# Side-chain swaps in a minibinder for hydroxyisourate hydrolase

The target is hydroxyisourate hydrolase from Pseudomonadota, an enzyme of uric acid breakdown. Its site combines strands and loops bearing hydrophobic and polar side chains.

Target sequence: MIDKPLSRRSFLPTSLALGGLGLQLASAGNAHAADAPAMPAGLTTAPVSQAELSPRLTMHAIDIFHGTPGAAMKVDLSVLENGAYRPIKSIQTSPNGRPTDPLLLESTYKAGRYEVLLHIDEYFSRLDTPLPKPTFLSTVPLRFVVRNPQDRIHLAILFTPWSYSYYRGS

Starting 69-residue binder: GRSVVRITVRFRLEDDDDDDDVAEVVIAAARRARRRRGRRPGARILPRVFPVESEDGDEYLVVEIIAIQ

Backbone model:
């Protein structure tokens, strides 16, 4: 029924088409996202099954306010060393809301305490979003631990001008 | 009272879902919540994410998108 389609297909109800979405207890709301419309081009350039990916740190930013991927958001990655966060890299998310490359991969993917900074105010400002100024959120942190760098860790990030949530998707 | 739009999506955590499949569902839910609120750009939209366990011990991630006037 639901499989991992090549990502750009609509998520039609026959099916509960994407297989992995459970329908426990009458799927409240739109769990039947079976009615979901076709995704915009560029949203999903998903590779293969997540279980086959090498150990890595990845992220995906989703703009809940506009209902779009969080494209071109500036993101800063740092690692905690000697009581302070040391910068590792800064990137912008691609059109689908993901960095083009994993945030950490292979020899750079090590156990440690990390911080990702999301430049939410810059993001909404660049889109000319009509918000009171100064905006409620500015640059916000996500802090997490990598205990075993043999694991794949995916950060799913849902954000708006007023709040953000993140969770480990893997 | 105030108008509140709530769109809820559940994902079974034991499934091998592709992240992009989850993202498609979440984006569609966000668009639906936005359409139901109308065009007022000042209204707040808040995602809520929390785990739920069924009686069979299956774990789900619940994503709610709440639009508040």

The binder meets this site mainly through helix 1 and strand 2. Every structure and binding outcome here comes from computation, not experiment. Each step is compared with the working design, the best so far.

## Step 1: P51F

Is the P51F variant predicted to bind more strongly?

Result: Yes, far more strongly in the model. On strand 2, proline has no steady contact, whereas phenylalanine rests against target Tyr167, plausibly a favorable aromatic pairing. The pose also shifts, moving binder Asp19 from bonds with target His60, Arg98 and His154 to hydrogen bonds with Ser170. We keep P51F.

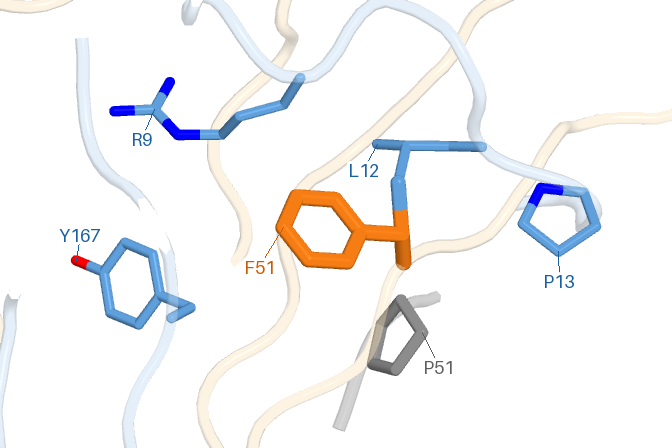
P51F, with the old side chain gray, the new one orange, and target residues, including Leu12 and Tyr167, blue. Here and below, any dashes link polar atoms that lie close in one sampled model; the text follows the consensus of the predictions, so the two can differ.

## Step 2: R31Q

Would R31Q count as an affinity-maturing swap?

Result: No, it sharply erodes predicted affinity. On helix 1, glutamine keeps arginine's hydrogen bond to the target's Gly67 backbone but loses Pro37 and Met39, suggesting that reach matters. The bonds to target Ser170 also disappear.

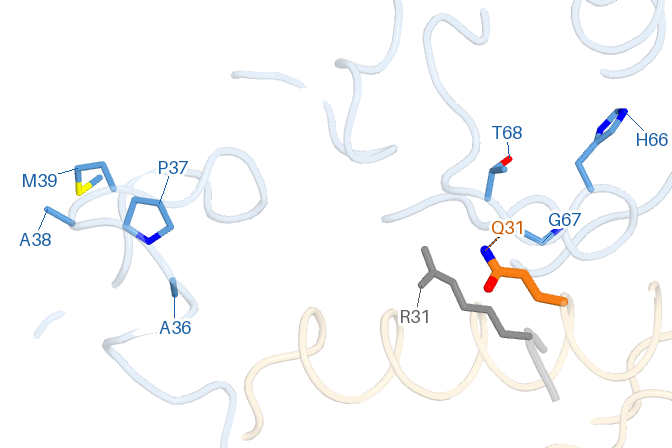
R31Q near target Pro37, Met39 and Gly67.

## Step 3: E14Q+I45E+V52Y

How does E14Q+I45E+V52Y compare with the working design?

Result: Its predicted affinity falls far short. Binder positions 14 and 52 have no steady contact before or after. On strand 2, Glu45 still meets target Phe65 but loses the backbone hydrogen bond to Thr160. Charge probably suits this hydrophobic spot poorly, though no swap is isolated.

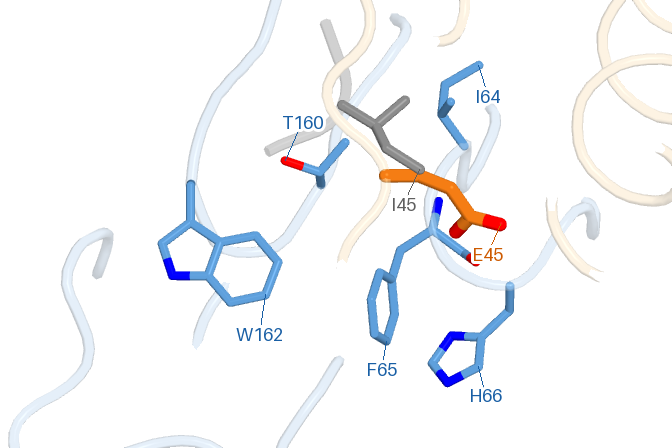
I45E near target Phe65, Thr160 and Trp162.

## Step 4: D19N

Is D19N expected to strengthen binding?

Result: No, modelled binding is far weaker. Aspartate on helix 1 lies against target His154 and hydrogen-bonds twice to Ser170. Asparagine merely grazes target Arg98, so losing that anchor likely explains the drop.

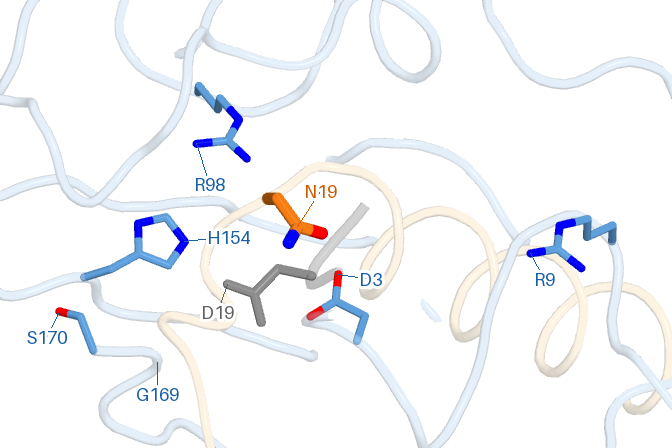
D19N near target Arg98, His154 and Ser170.

## Step 5: E53R

Would E53R mature affinity?

Result: No, it erodes predicted affinity. Glutamate on strand 2 only brushes target Leu12, and arginine finds no steady partner. The cost may be indirect, since the shifted binder loses contacts from Asp19 to target Ser170 and from Ile27 to target Met39.

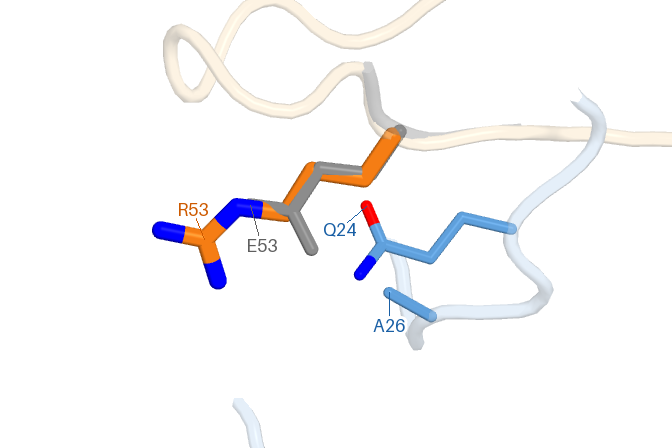
E53R near target Gln24 and Ala26, with the old binder overlaid on the new pose.

## Step 6: V9D+R34L+E53K

Where does V9D+R34L+E53K stand against the working design?

Result: It falls short in computed affinity. Binder Lys53 gains backbone hydrogen bonds with target Ala41 and Gly42, but Leu34 on helix 1 only skims target His66, where arginine packed. Binder position 9, on strand 1, stays off the interface, though a charge there might disturb the fold. We cannot separate these effects.

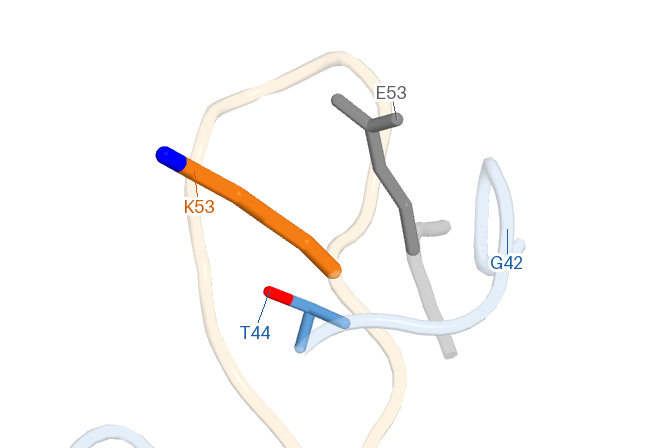
E53K near target Gly42 and Thr44, shown in the new pose.

## Step 7: L61V

Is the L61V variant predicted to bind more tightly?

Result: No, it is predicted to bind far more weakly. Both side chains touch target Tyr167 from strand 3. Shorter valine may fit less snugly, but the contacts do not explain so large a loss.

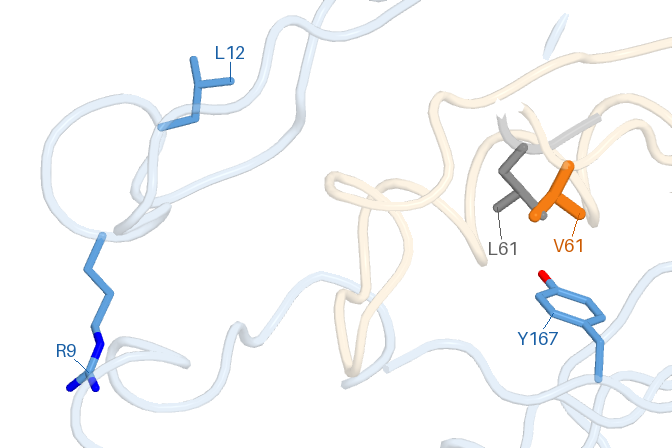
L61V near target Arg9, Leu12 and Tyr167.

## Step 8: E24D+V26I+V52E

Would E24D+V26I+V52E be considered affinity-maturing?

Result: Yes, it matures predicted affinity. On helix 1, Asp24 hydrogen-bonds to target Thr44, which glutamate hardly reached, and Ile26 keeps valine's contact with target Leu158 while offering more hydrophobic surface. Binder position 52 still lacks a steady partner. No swap earns individual credit, and we keep all three.

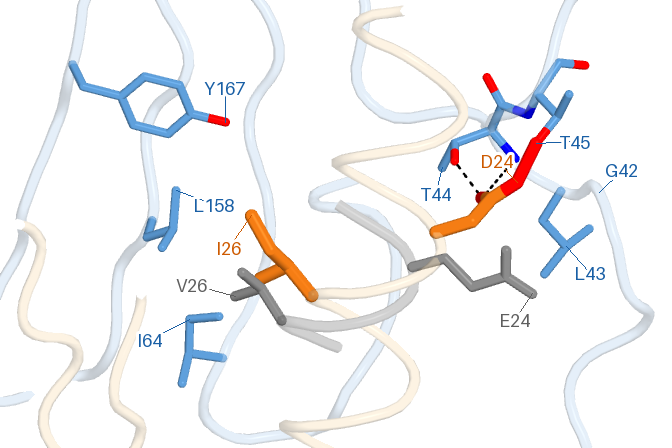
E24D and V26I near target Thr44 and Leu158.

## Step 9: D19N

How does D19N compare with this new working design?

Result: It matches it closely in predicted affinity. Asparagine gives up a salt bridge to target Arg152 and one bond to Ser170, yet retains His154 and the Ser170 backbone bond. Set beside step 4, this suggests that staying anchored matters more than the charge itself.

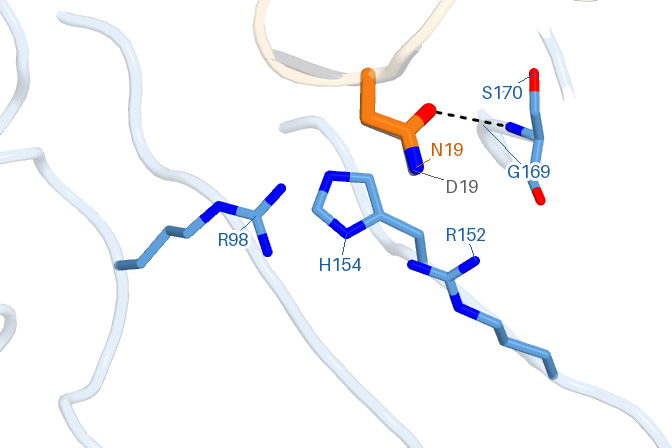
D19N near target Arg152, His154 and Ser170, shown in the new pose.

## Step 10: L61Y

Should we expect L61Y to bind more strongly?

Result: No, computed binding is weaker. Tyrosine, like leucine, contacts target Tyr167, leaving the loss without a clear explanation. With valine also disfavored, leucine's shape may simply fit better.

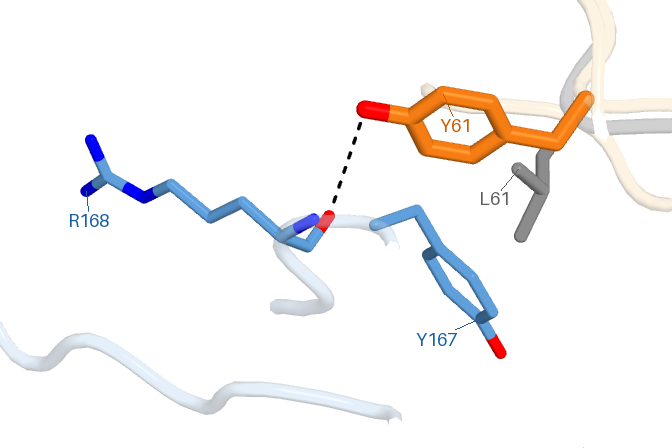
L61Y near target Tyr167 and Arg168, shown in the new pose.

## Step 11: I45V

Would I45V count as affinity-maturing?

Result: Yes, predicted affinity improves. Valine preserves isoleucine's contacts with target Phe65, Thr160 and Trp162, including the backbone hydrogen bond. The smaller side chain may let the helix settle, since binder Arg34 and Arg37 gain hydrogen bonds to the target backbone at His66 and Phe65, respectively. We keep I45V.

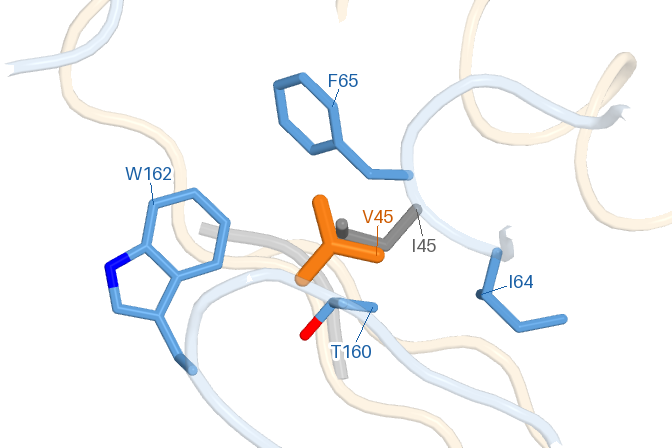
I45V near target Phe65, Thr160 and Trp162, shown in the new pose.

## Step 12: D20N+A30P+R32Q

How does D20N+A30P+R32Q fare against the working design?

Result: It falls far short in the prediction, which yields no reliable pose. Beforehand, binder Asp20 pairs with target Arg98, Ala30 touches target Ile64, and Arg32 has no steady partner. Proline could disrupt helix 1 and asparagine cannot form the salt bridge, but either cause is conjecture.

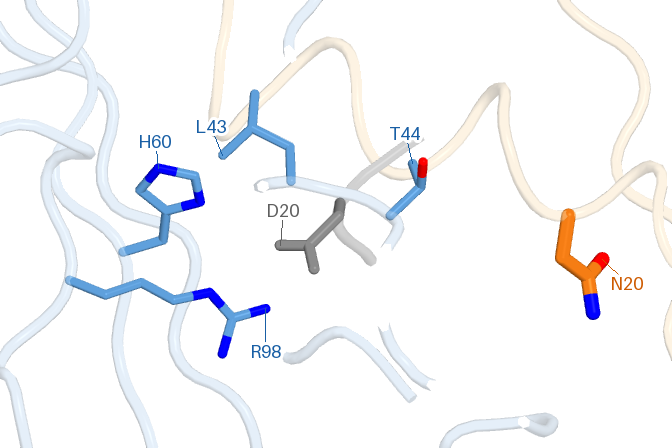
D20N near target His60 and Arg98, with the variant overlaid on the earlier pose.

## Step 13: D20L

Is D20L predicted to tighten binding?

Result: No, modelled binding is much weaker. Leucine trades the salt bridge with target Arg98 for packing against Thr44, Thr45 and Ala46, while binder Asp19 loses its bonds to target Ser170. The added packing apparently cannot replace these polar links.

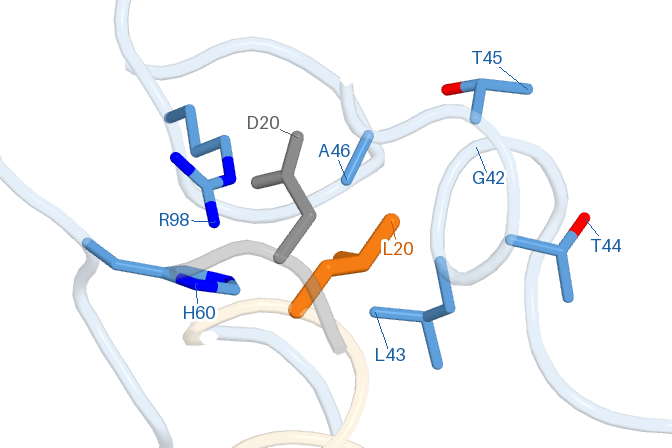
D20L near target Thr44, Thr45, Ala46 and Arg98.

## Step 14: R44N+V45L+V49I

Would R44N+V45L+V49I mature affinity?

Result: No, it greatly erodes computed affinity. Along binder strand 2, Asn44 retains little of arginine's contact with target Trp162, and Leu45 loses both that tryptophan and the backbone bond to target Thr160. Binder Ile49 adds contacts with target Leu158 and Tyr166. The losses seem to dominate, though we cannot blame one swap.

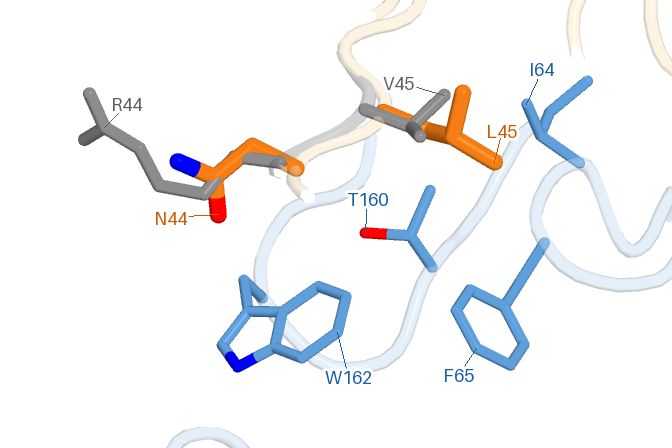
V45L and R44N near target Thr160 and Trp162, shown in the new pose.

## Step 15: R32H

How does R32H compare in affinity with the working design?

Result: The two are predicted to match closely. Histidine on helix 1 reaches target Leu25, where arginine had no steady contact, but brings no evident benefit. The binder keeps Arg32.

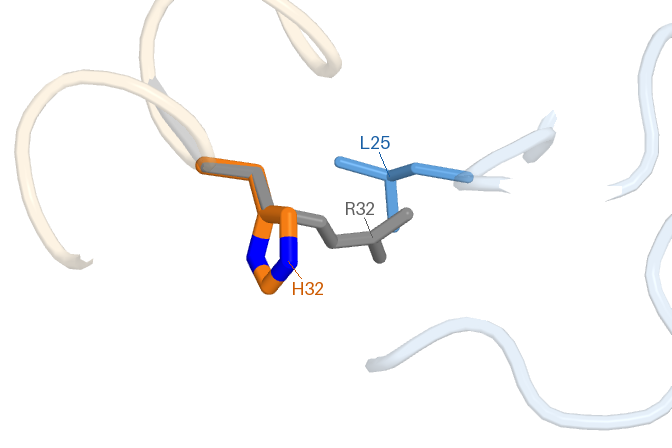
R32H near target Leu25, shown in the new pose.

## Step 16: D24M+R44L+P47N

Is D24M+R44L+P47N predicted to bind more strongly?

Result: No, far more weakly in the model. Binder Met24 leans on target Met39, which aspartate now only brushes, and Leu44 still meets target Trp162. On strand 2, Asn47 hydrogen-bonds to target Ser163 and Ser165 but sheds much of proline's broad packing. The bonds to target Ser170 vanish too. Both losses may matter, but the swaps are not tested separately.

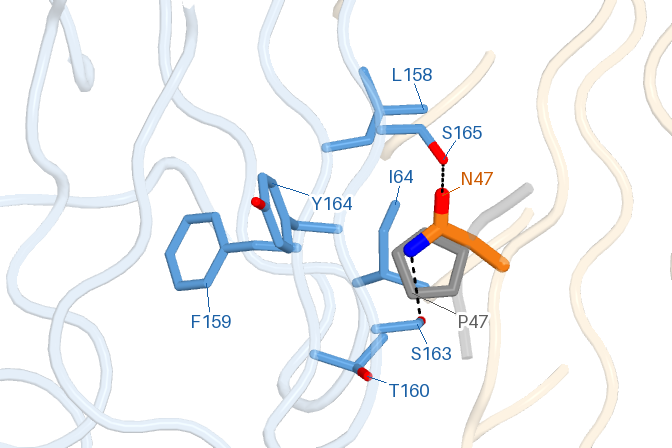
P47N near target Leu158, Ser163 and Ser165, shown in the new pose.

## The resulting design

The best design carries E24D+V26I+I45V+P51F+V52E. It is predicted to bind far better than the start, with a confidently modelled interface.

Final sequence: GRSVVRITVRFRLEDDDDDDDVADVIIAAARRARRRRGRRPGARVLPRVFFEESEDGDEYLVVEIIAIQ

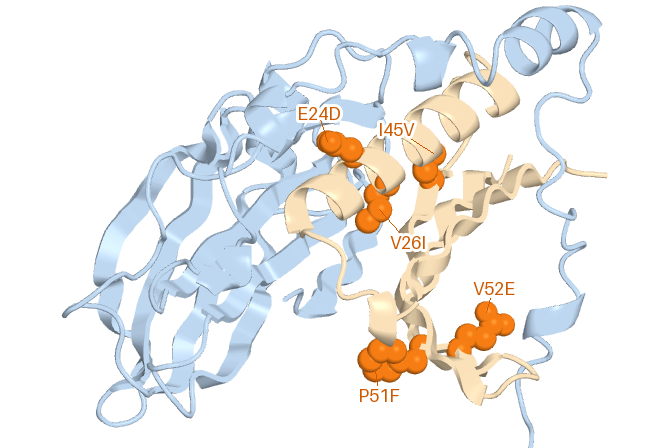
The final complex, with the target pale blue, the binder pale orange and the changed side chains as orange spheres.

## What does this target want?

On binder helix 1, the predictions favor polar anchors: Asp19 for target Ser170 and His154, and Asp20 for target Arg98. Farther along, they favor hydrophobic residues at 26, 27 and 30 against target Leu158, Ile62 and Ile64, then arginines at 31, 34 and 37 reaching target Phe65 through Gly67.

On the binder's strands, they favor Arg44 beside target Trp162, compact valine at 45, broadly packed proline at 47, and Val49 and Leu61 against target Tyr167. Phenylalanine at 51 brings the largest predicted gain, although its Tyr167 contact is not a steady feature of the final interface.

The predictions discourage glutamine at binder position 31, arginine at 53, leucine at 20, and valine or tyrosine at 61. Less certainly, because the evidence comes from combined swaps, they discourage charge at 45 and proline within the helix. Many weaker variants lose the bonds to target Ser170 even when the swap lies elsewhere, so we should judge each swap across the whole interface.